# A nanobody against a glutaredoxin family protein from Euzebya

Target, a glutaredoxin family protein from Euzebya (possibly one domain of it): MSHVRVYTRTGCHLCEDAIAIVGRLAGPPHTVELVDIDADPAITDEYTIRVPVVEVDGEEVAQYQVNEAVLAGALGA

Starting nanobody: QVQLVETGGGSVQAGDSLTLSCAASERDLNILLMGWYRQVPGKEREPVAALFVDGGRTNYADSVEGRFTISRDNAKNTMYLRMSSLKPEDTAVYYCAAGVRVSPATSELYWGQGTQVTVSS

Predicted structure:
């Protein structure tokens, strides 16, 4: 069981694509948290040019486009 | 503790239409995105359709584009997947998913338990 975090913002097409892949690979019992970078000023500047960023258990595994094999490996394959 | 419940699954014949519904357990949820996934036994689930609420954007798998429509009823916190021109390859368990705000900056994905759709040739 892993915890996946996706840094995202509204209107981001790449973020939508990343969320779809994450939803496919990280279903139960894994958990998924989506972080709106515009709702947390502490991270907005860092992530504005970086979203989407996908982390598995705190380790970044993807940025912009999600490689499914890499994500699957990080989830314990 | 958000619960999603899918309804509307069943057995139909190729060419038929079917509408799936997904209702959330609570009416005042701050839902930011909605989606439908499907899974054939022995295979990984695949995305079917997504709706990003604030942007109004929809996204469909190539295999269903033009045949399926995702929508929501704001008043009832319910979402739908209208499926037309159904094919045997659409046979799967369909899951709804919702991203629900749980803190000022974060949302969590919640999943329903799934509803079976069977399309006979």

The site combined a target helix, including His13, Glu16, Ile19 and Arg24, with the strand from Val32 to Asp36 and the region around Thr10. The nanobody's CDR3 paired with that strand through backbone hydrogen bonds, while CDR2 and the framework met the helix. Numbering is sequential along each chain rather than by an antibody scheme.

All structures and outcomes here are computed predictions, untested by experiment. Each variant was made from, and compared with, the incumbent, the best design up to that point.

## The CDR3 strand

Following Ser107Arg, the nanobody was predicted to bind more weakly. Position 107 kept its backbone hydrogen bond to target Leu34, and the arginine added packing against that residue. The contacts did not explain the loss, though a long, charged side chain may be awkward beside a leucine.

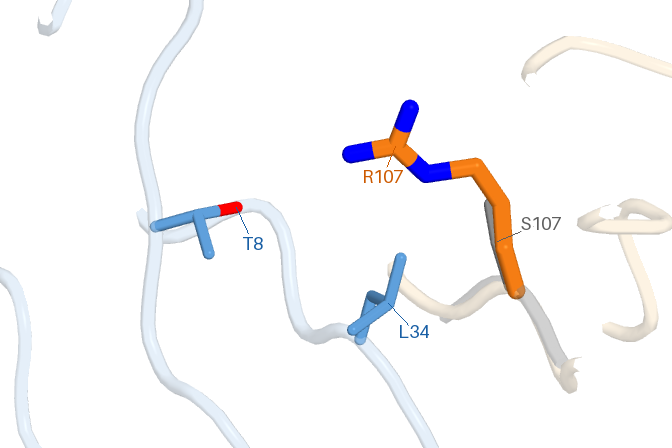
Ser107Arg near target Thr8 and Leu34, with the old side chain gray, the new one orange and target residues blue. The close-ups each come from a single predicted structure, whose polar contacts are dashed; a bond that most other predictions lack is treated as absent in the text.

## CDR2 and its neighbours

Carrying Phe52His, the modelled complex appeared far less stable than the incumbent. Phe52 had packed against target Glu16, whereas the histidine variant could not be placed reliably. A smaller, more polar ring probably covered this part of the helix poorly.

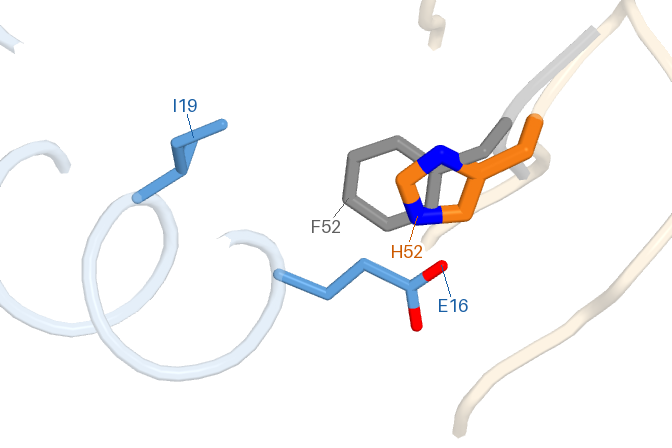
Phe52His beside target Glu16 and Ile19.

With Phe52Met, binding was expected to stay about level. Methionine preserved the packing on target Glu16, and framework Glu44 gained packing on target Arg24. A flexible nonpolar side chain could apparently stand in for the ring, but the starting design remained the incumbent.

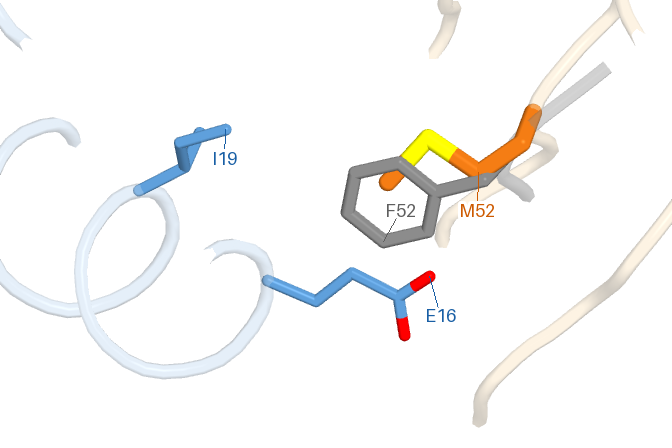
Phe52Met beside target Glu16 and Ile19.

Introducing Leu33Ile + Phe52Tyr left predicted affinity about unchanged. Tyrosine lay against target Glu16 as phenylalanine had, while Ile33 only grazed target Leu34, where leucine had packed. The pair was tolerated but not kept.

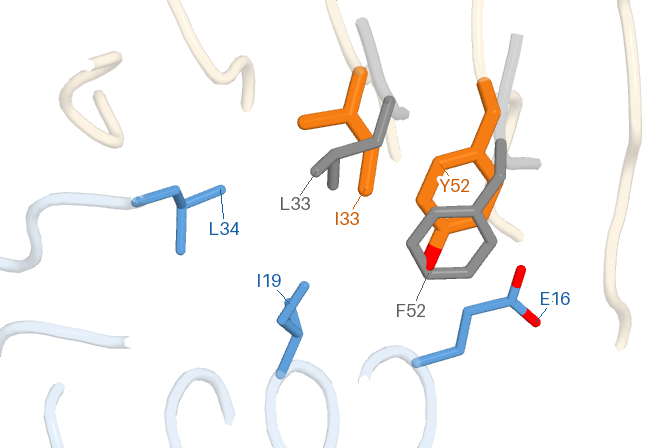
Leu33Ile + Phe52Tyr with target Glu16, Ile19 and Leu34.

The Gly55Lys variant's predicted affinity stayed close to the incumbent's. Neither glycine nor lysine held a contact with the target, so the added charge seemingly found no partner. Elsewhere, binder Ala105 lost its packing on target Ala39.

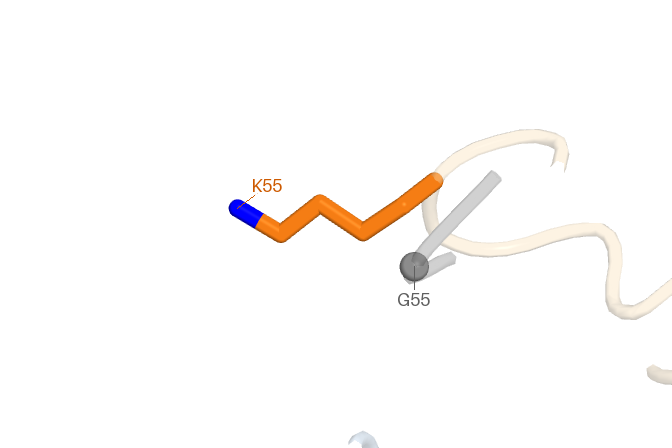
Gly55Lys, with no target residue close enough to be drawn.

Following Gly55Asp + Thr106Ile, the nanobody was predicted to bind more strongly, and this variant became the incumbent. Thr106 had packed on target Glu33 and Val35; isoleucine retained the Glu33 contact. Asp55 brought a negative charge near target Glu16, ordinarily a liability. Isoleucine is more hydrophobic than threonine and suits a strand, but the contacts offered no clear explanation, and neither mutation was tried alone.

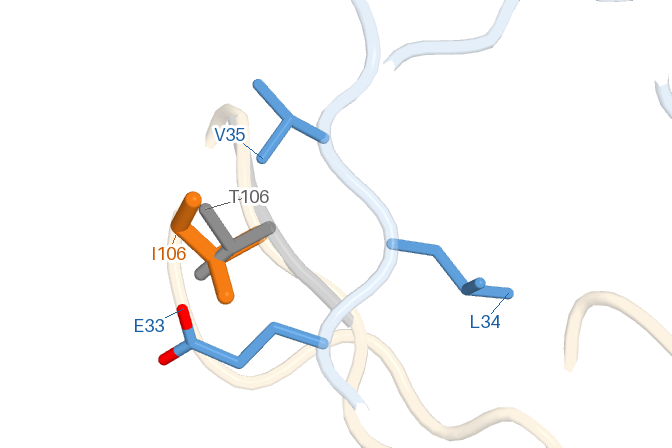
Thr106Ile beside target Glu33, Leu34 and Val35.

## Around the target's Thr8 and Leu34

Carrying Leu32Tyr + Gly99Ala, the modelled complex appeared more stable, and both mutations were carried forward. Neither original residue had a steady target contact. Now Tyr32 packed on target Thr8 and Leu34, and Ala99 also reached Leu34, so together they plausibly buried more of that leucine. Binder Arg45 gained packing on target Arg24, and binder Asp55 on target Thr10, although binder Asp54 came near the like-charged target Asp36.

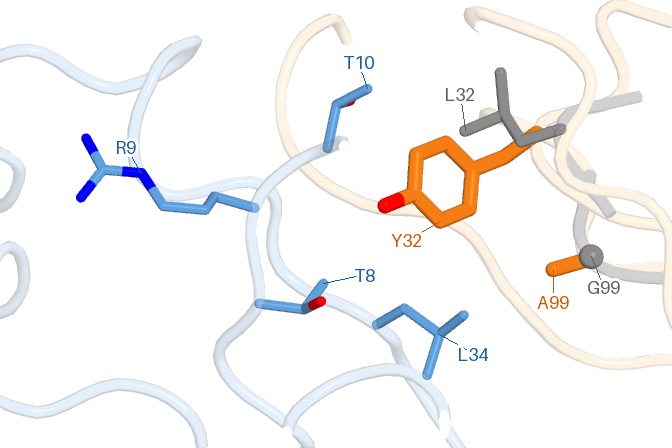
Leu32Tyr + Gly99Ala with target Thr8, Arg9, Thr10 and Leu34.

With Asn30Asp, binding was expected to remain about level. Position 30 made no lasting target contact in either form. A salt bridge between binder Arg101 and target Asp36 disappeared without evident cost, and the incumbent stood.

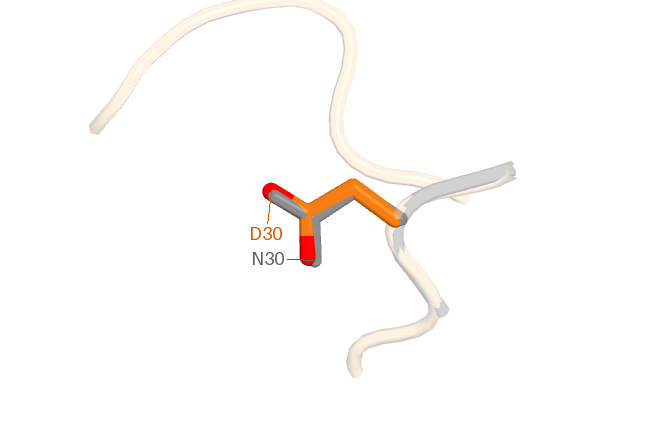
Asn30Asp, with no target residue near enough to be shown.

## The CDR3 loop and the surrounding contacts

Introducing Phe52Leu + Pro104Arg greatly decreased predicted affinity, leaving no dependable model of the complex. In the incumbent, Phe52 packed on target Glu16 and Ile19, while Pro104 merely brushed target Ala39. Leucine may have fitted the helix poorly, or removing proline may have loosened CDR3; the two could not be separated.

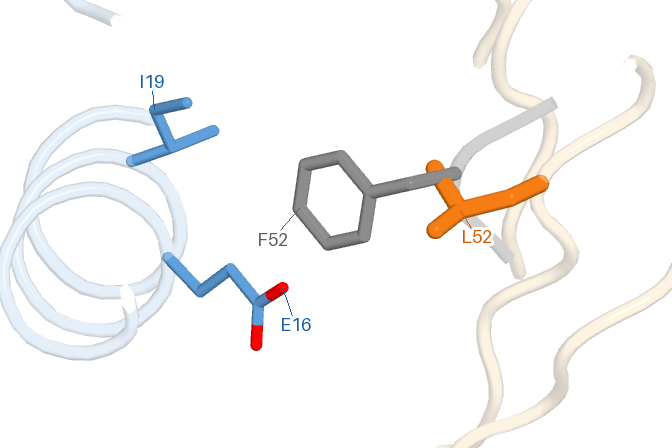
Phe52Leu beside target Glu16 and Ile19.

The Tyr32Leu + Pro104Phe variant's predicted affinity sank far below the incumbent's. Phe104 packed on target Ala39 more fully than proline had, but Leu32 gave up the tyrosine's contacts with target Thr8 and Leu34. In the framework, Tyr37 lost a hydrogen bond to the backbone of target Ala20, and Arg45 its packing on target Arg24. Either mutation could have been responsible.

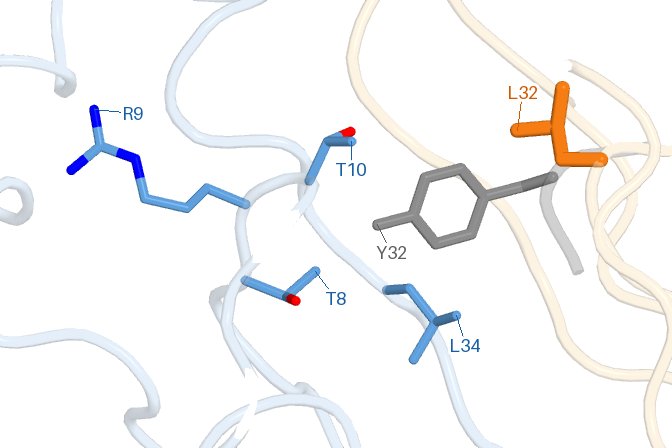
Tyr32Leu with target Thr8, Arg9, Thr10 and Leu34.

Following Ile106Phe, the nanobody was predicted to bind far more weakly. Isoleucine had rested against target Glu33, but with phenylalanine no binding arrangement emerged convincingly. Threonine and isoleucine are both compact and beta-branched, and the ring may have been too bulky for the paired strands.

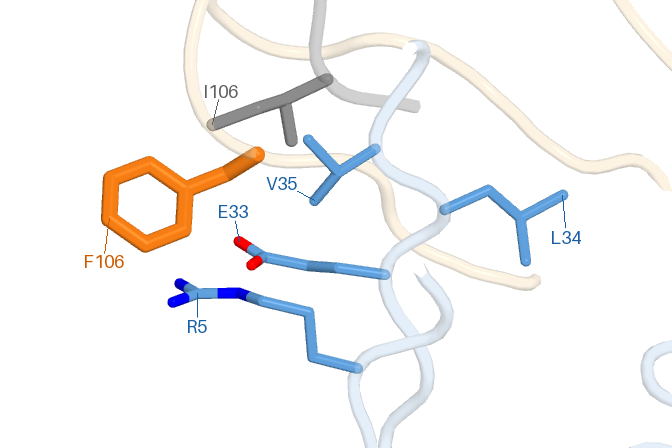
Ile106Phe laid onto the earlier design's pose, with target Arg5, Glu33, Leu34 and Val35.

Carrying Arg57Gln, the modelled complex appeared less stable. This CDR2 arginine had packed on target Gly11 and His13, hydrogen-bonded to His13 and formed a salt bridge with Glu16. Glutamine sustained none of these, presumably because it lacked both the reach and the charge.

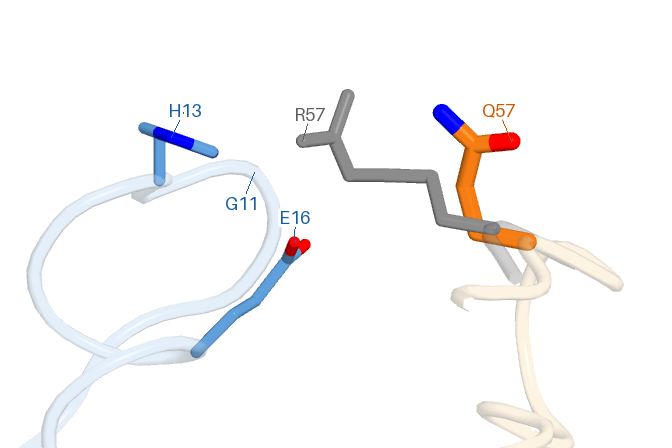
Arg57Gln near target Gly11, His13 and Glu16.

With Ala105Ile, binding was expected to decrease. The backbone hydrogen bond to target Asp36 survived, and isoleucine added packing on target Ala39, Asp40 and Ile43. However, binder Arg101 lost its salt bridge to Asp36, and binder Asp54 no longer lay near that residue. The extra bulk may have shifted the loops, since the bridge had also gone in Asn30Asp without a penalty.

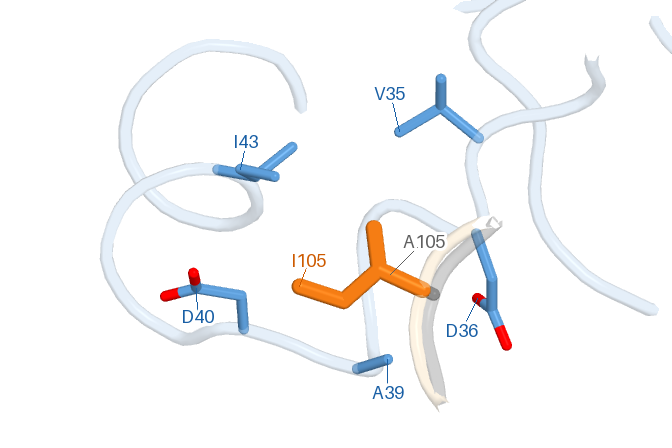
Ala105Ile with target Val35, Asp36, Ala39, Asp40 and Ile43.

## CDR1 between helix and strand

Introducing Leu33Tyr increased predicted affinity, giving a new incumbent. Leucine had only skimmed target Ile19 and Leu34, whereas tyrosine packed on Ile19. The longer aromatic side chain probably filled the space beside the helix better. The gain came even though framework Tyr37 lost its hydrogen bond to target Ala20 and framework Arg45 its packing on target Arg24.

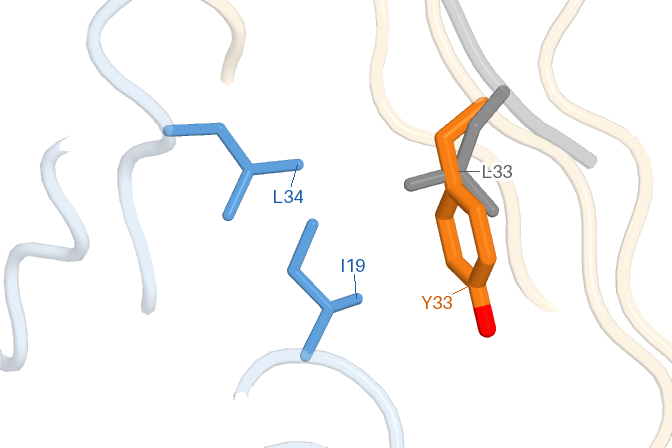
Leu33Tyr with target Ile19 and Leu34.

The Tyr32Arg + Tyr33Val variant's predicted affinity was about level with the incumbent's. Arg32 replaced the ring's packing on target Thr8 and Leu34 with a hydrogen bond to Thr8 and packing on Asp36. Val33 made only glancing contact with target Leu34, and both it and binder Phe52 fell short of target Ile19. Binder Tyr37 regained its bond to target Ala20, and binder Asp54 hydrogen-bonded to target Thr10. Polar gains may have offset the lost packing, and both tyrosines were retained.

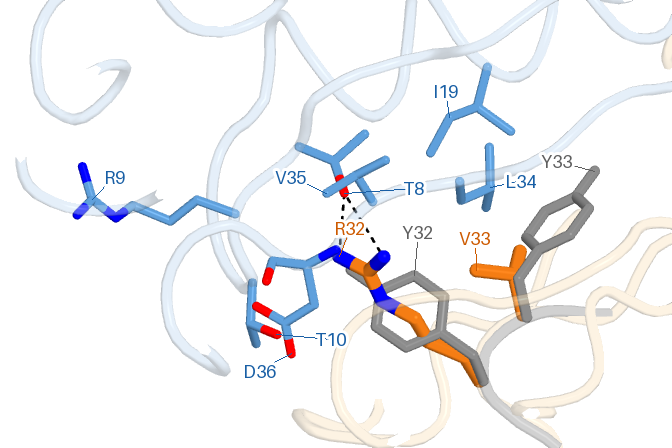
Tyr32Arg + Tyr33Val with target residues including Thr8, Ile19, Leu34 and Asp36.

## Along the target's Leu34 to Asp36

Following Ser107Thr, the nanobody was predicted to bind far more weakly and could not be positioned with confidence. Serine had made a backbone hydrogen bond to target Leu34, and threonine adds only a methyl group. Taken with the arginine result, this suggested little room at 107, particularly for branching next to the backbone.

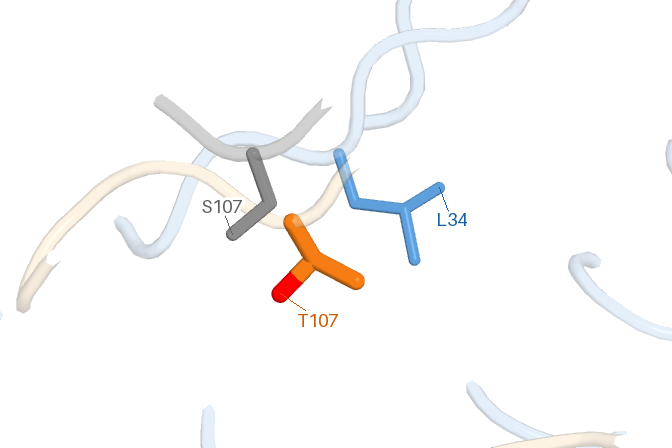
Ser107Thr beside target Leu34.

Carrying Tyr32Leu + Ala105His, the modelled complex appeared far less stable. His105 kept the backbone bond to target Asp36, packed on target Ala39 and Asp40, and hydrogen-bonded to Asp40. Leu32 again lost the contacts with target Thr8 and Leu34. Binder Asp55 lost its packing on target Thr10 and its bond to the backbone of target Gly11, while binder Asp54 moved onto Thr10. Neither mutation was isolated, although enlarging position 105 had been unfavorable before.

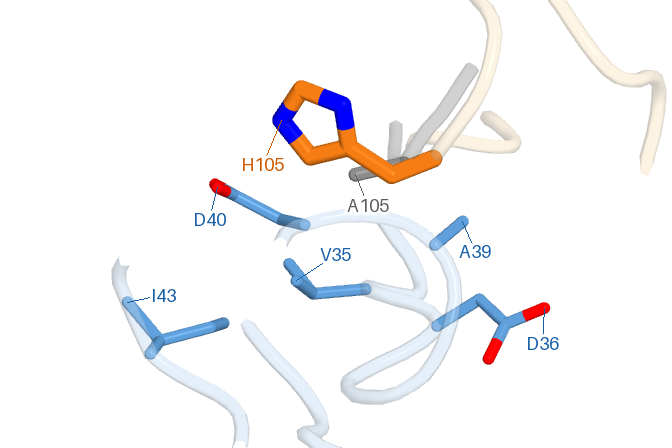
Ala105His with target Val35, Asp36, Ala39, Asp40 and Ile43.

## What the target wants from a binder

The best design overall carried Leu32Tyr + Leu33Tyr + Gly55Asp + Gly99Ala + Thr106Ile. It was predicted to bind far better than the starting nanobody, with a confidently modelled interface.

Final nanobody: QVQLVETGGGSVQAGDSLTLSCAASERDLNIYYMGWYRQVPGKEREPVAALFVDDGRTNYADSVEGRFTISRDNAKNTMYLRMSSLKPEDTAVYYCAAAVRVSPAISELYWGQGTQVTVSS

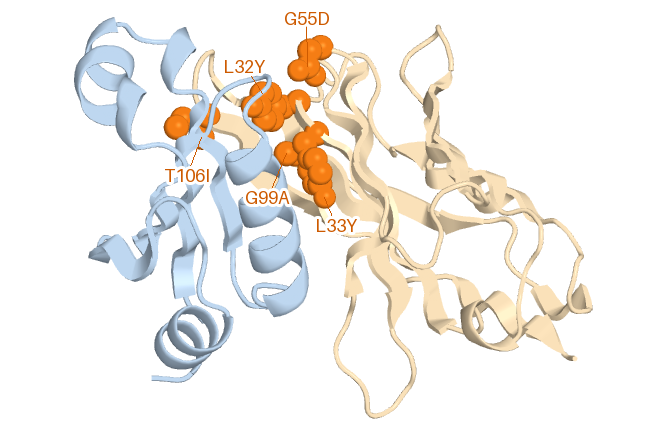
The whole final complex, with the target pale blue, the binder pale orange and side chains that differ from the start as orange spheres.

The predictions favored a CDR3 whose positions 105, 107 and 109 pair through their backbones with target Asp36, Leu34 and Val32. Side chains there did best when compact: alanine at 105, isoleucine at 106 and serine at 107. Bulkier replacements fared worse even when they added contacts. Pro104 seemed prudent to keep, although it was never changed alone.

Beside that strand, the predictions favored nonpolar packing, with binder Tyr32 and Ala99 on target Leu34 and binder Tyr33 on target Ile19. Arginine at 32 with valine at 33 was a comparable alternative, whereas both variants restoring Leu32 did poorly.

Against the target helix, the models preferred phenylalanine at binder position 52, with methionine or tyrosine tolerated, and a long, positive Arg57 reaching target His13 and Glu16. Histidine at 52 and glutamine at 57 were substitutions to avoid.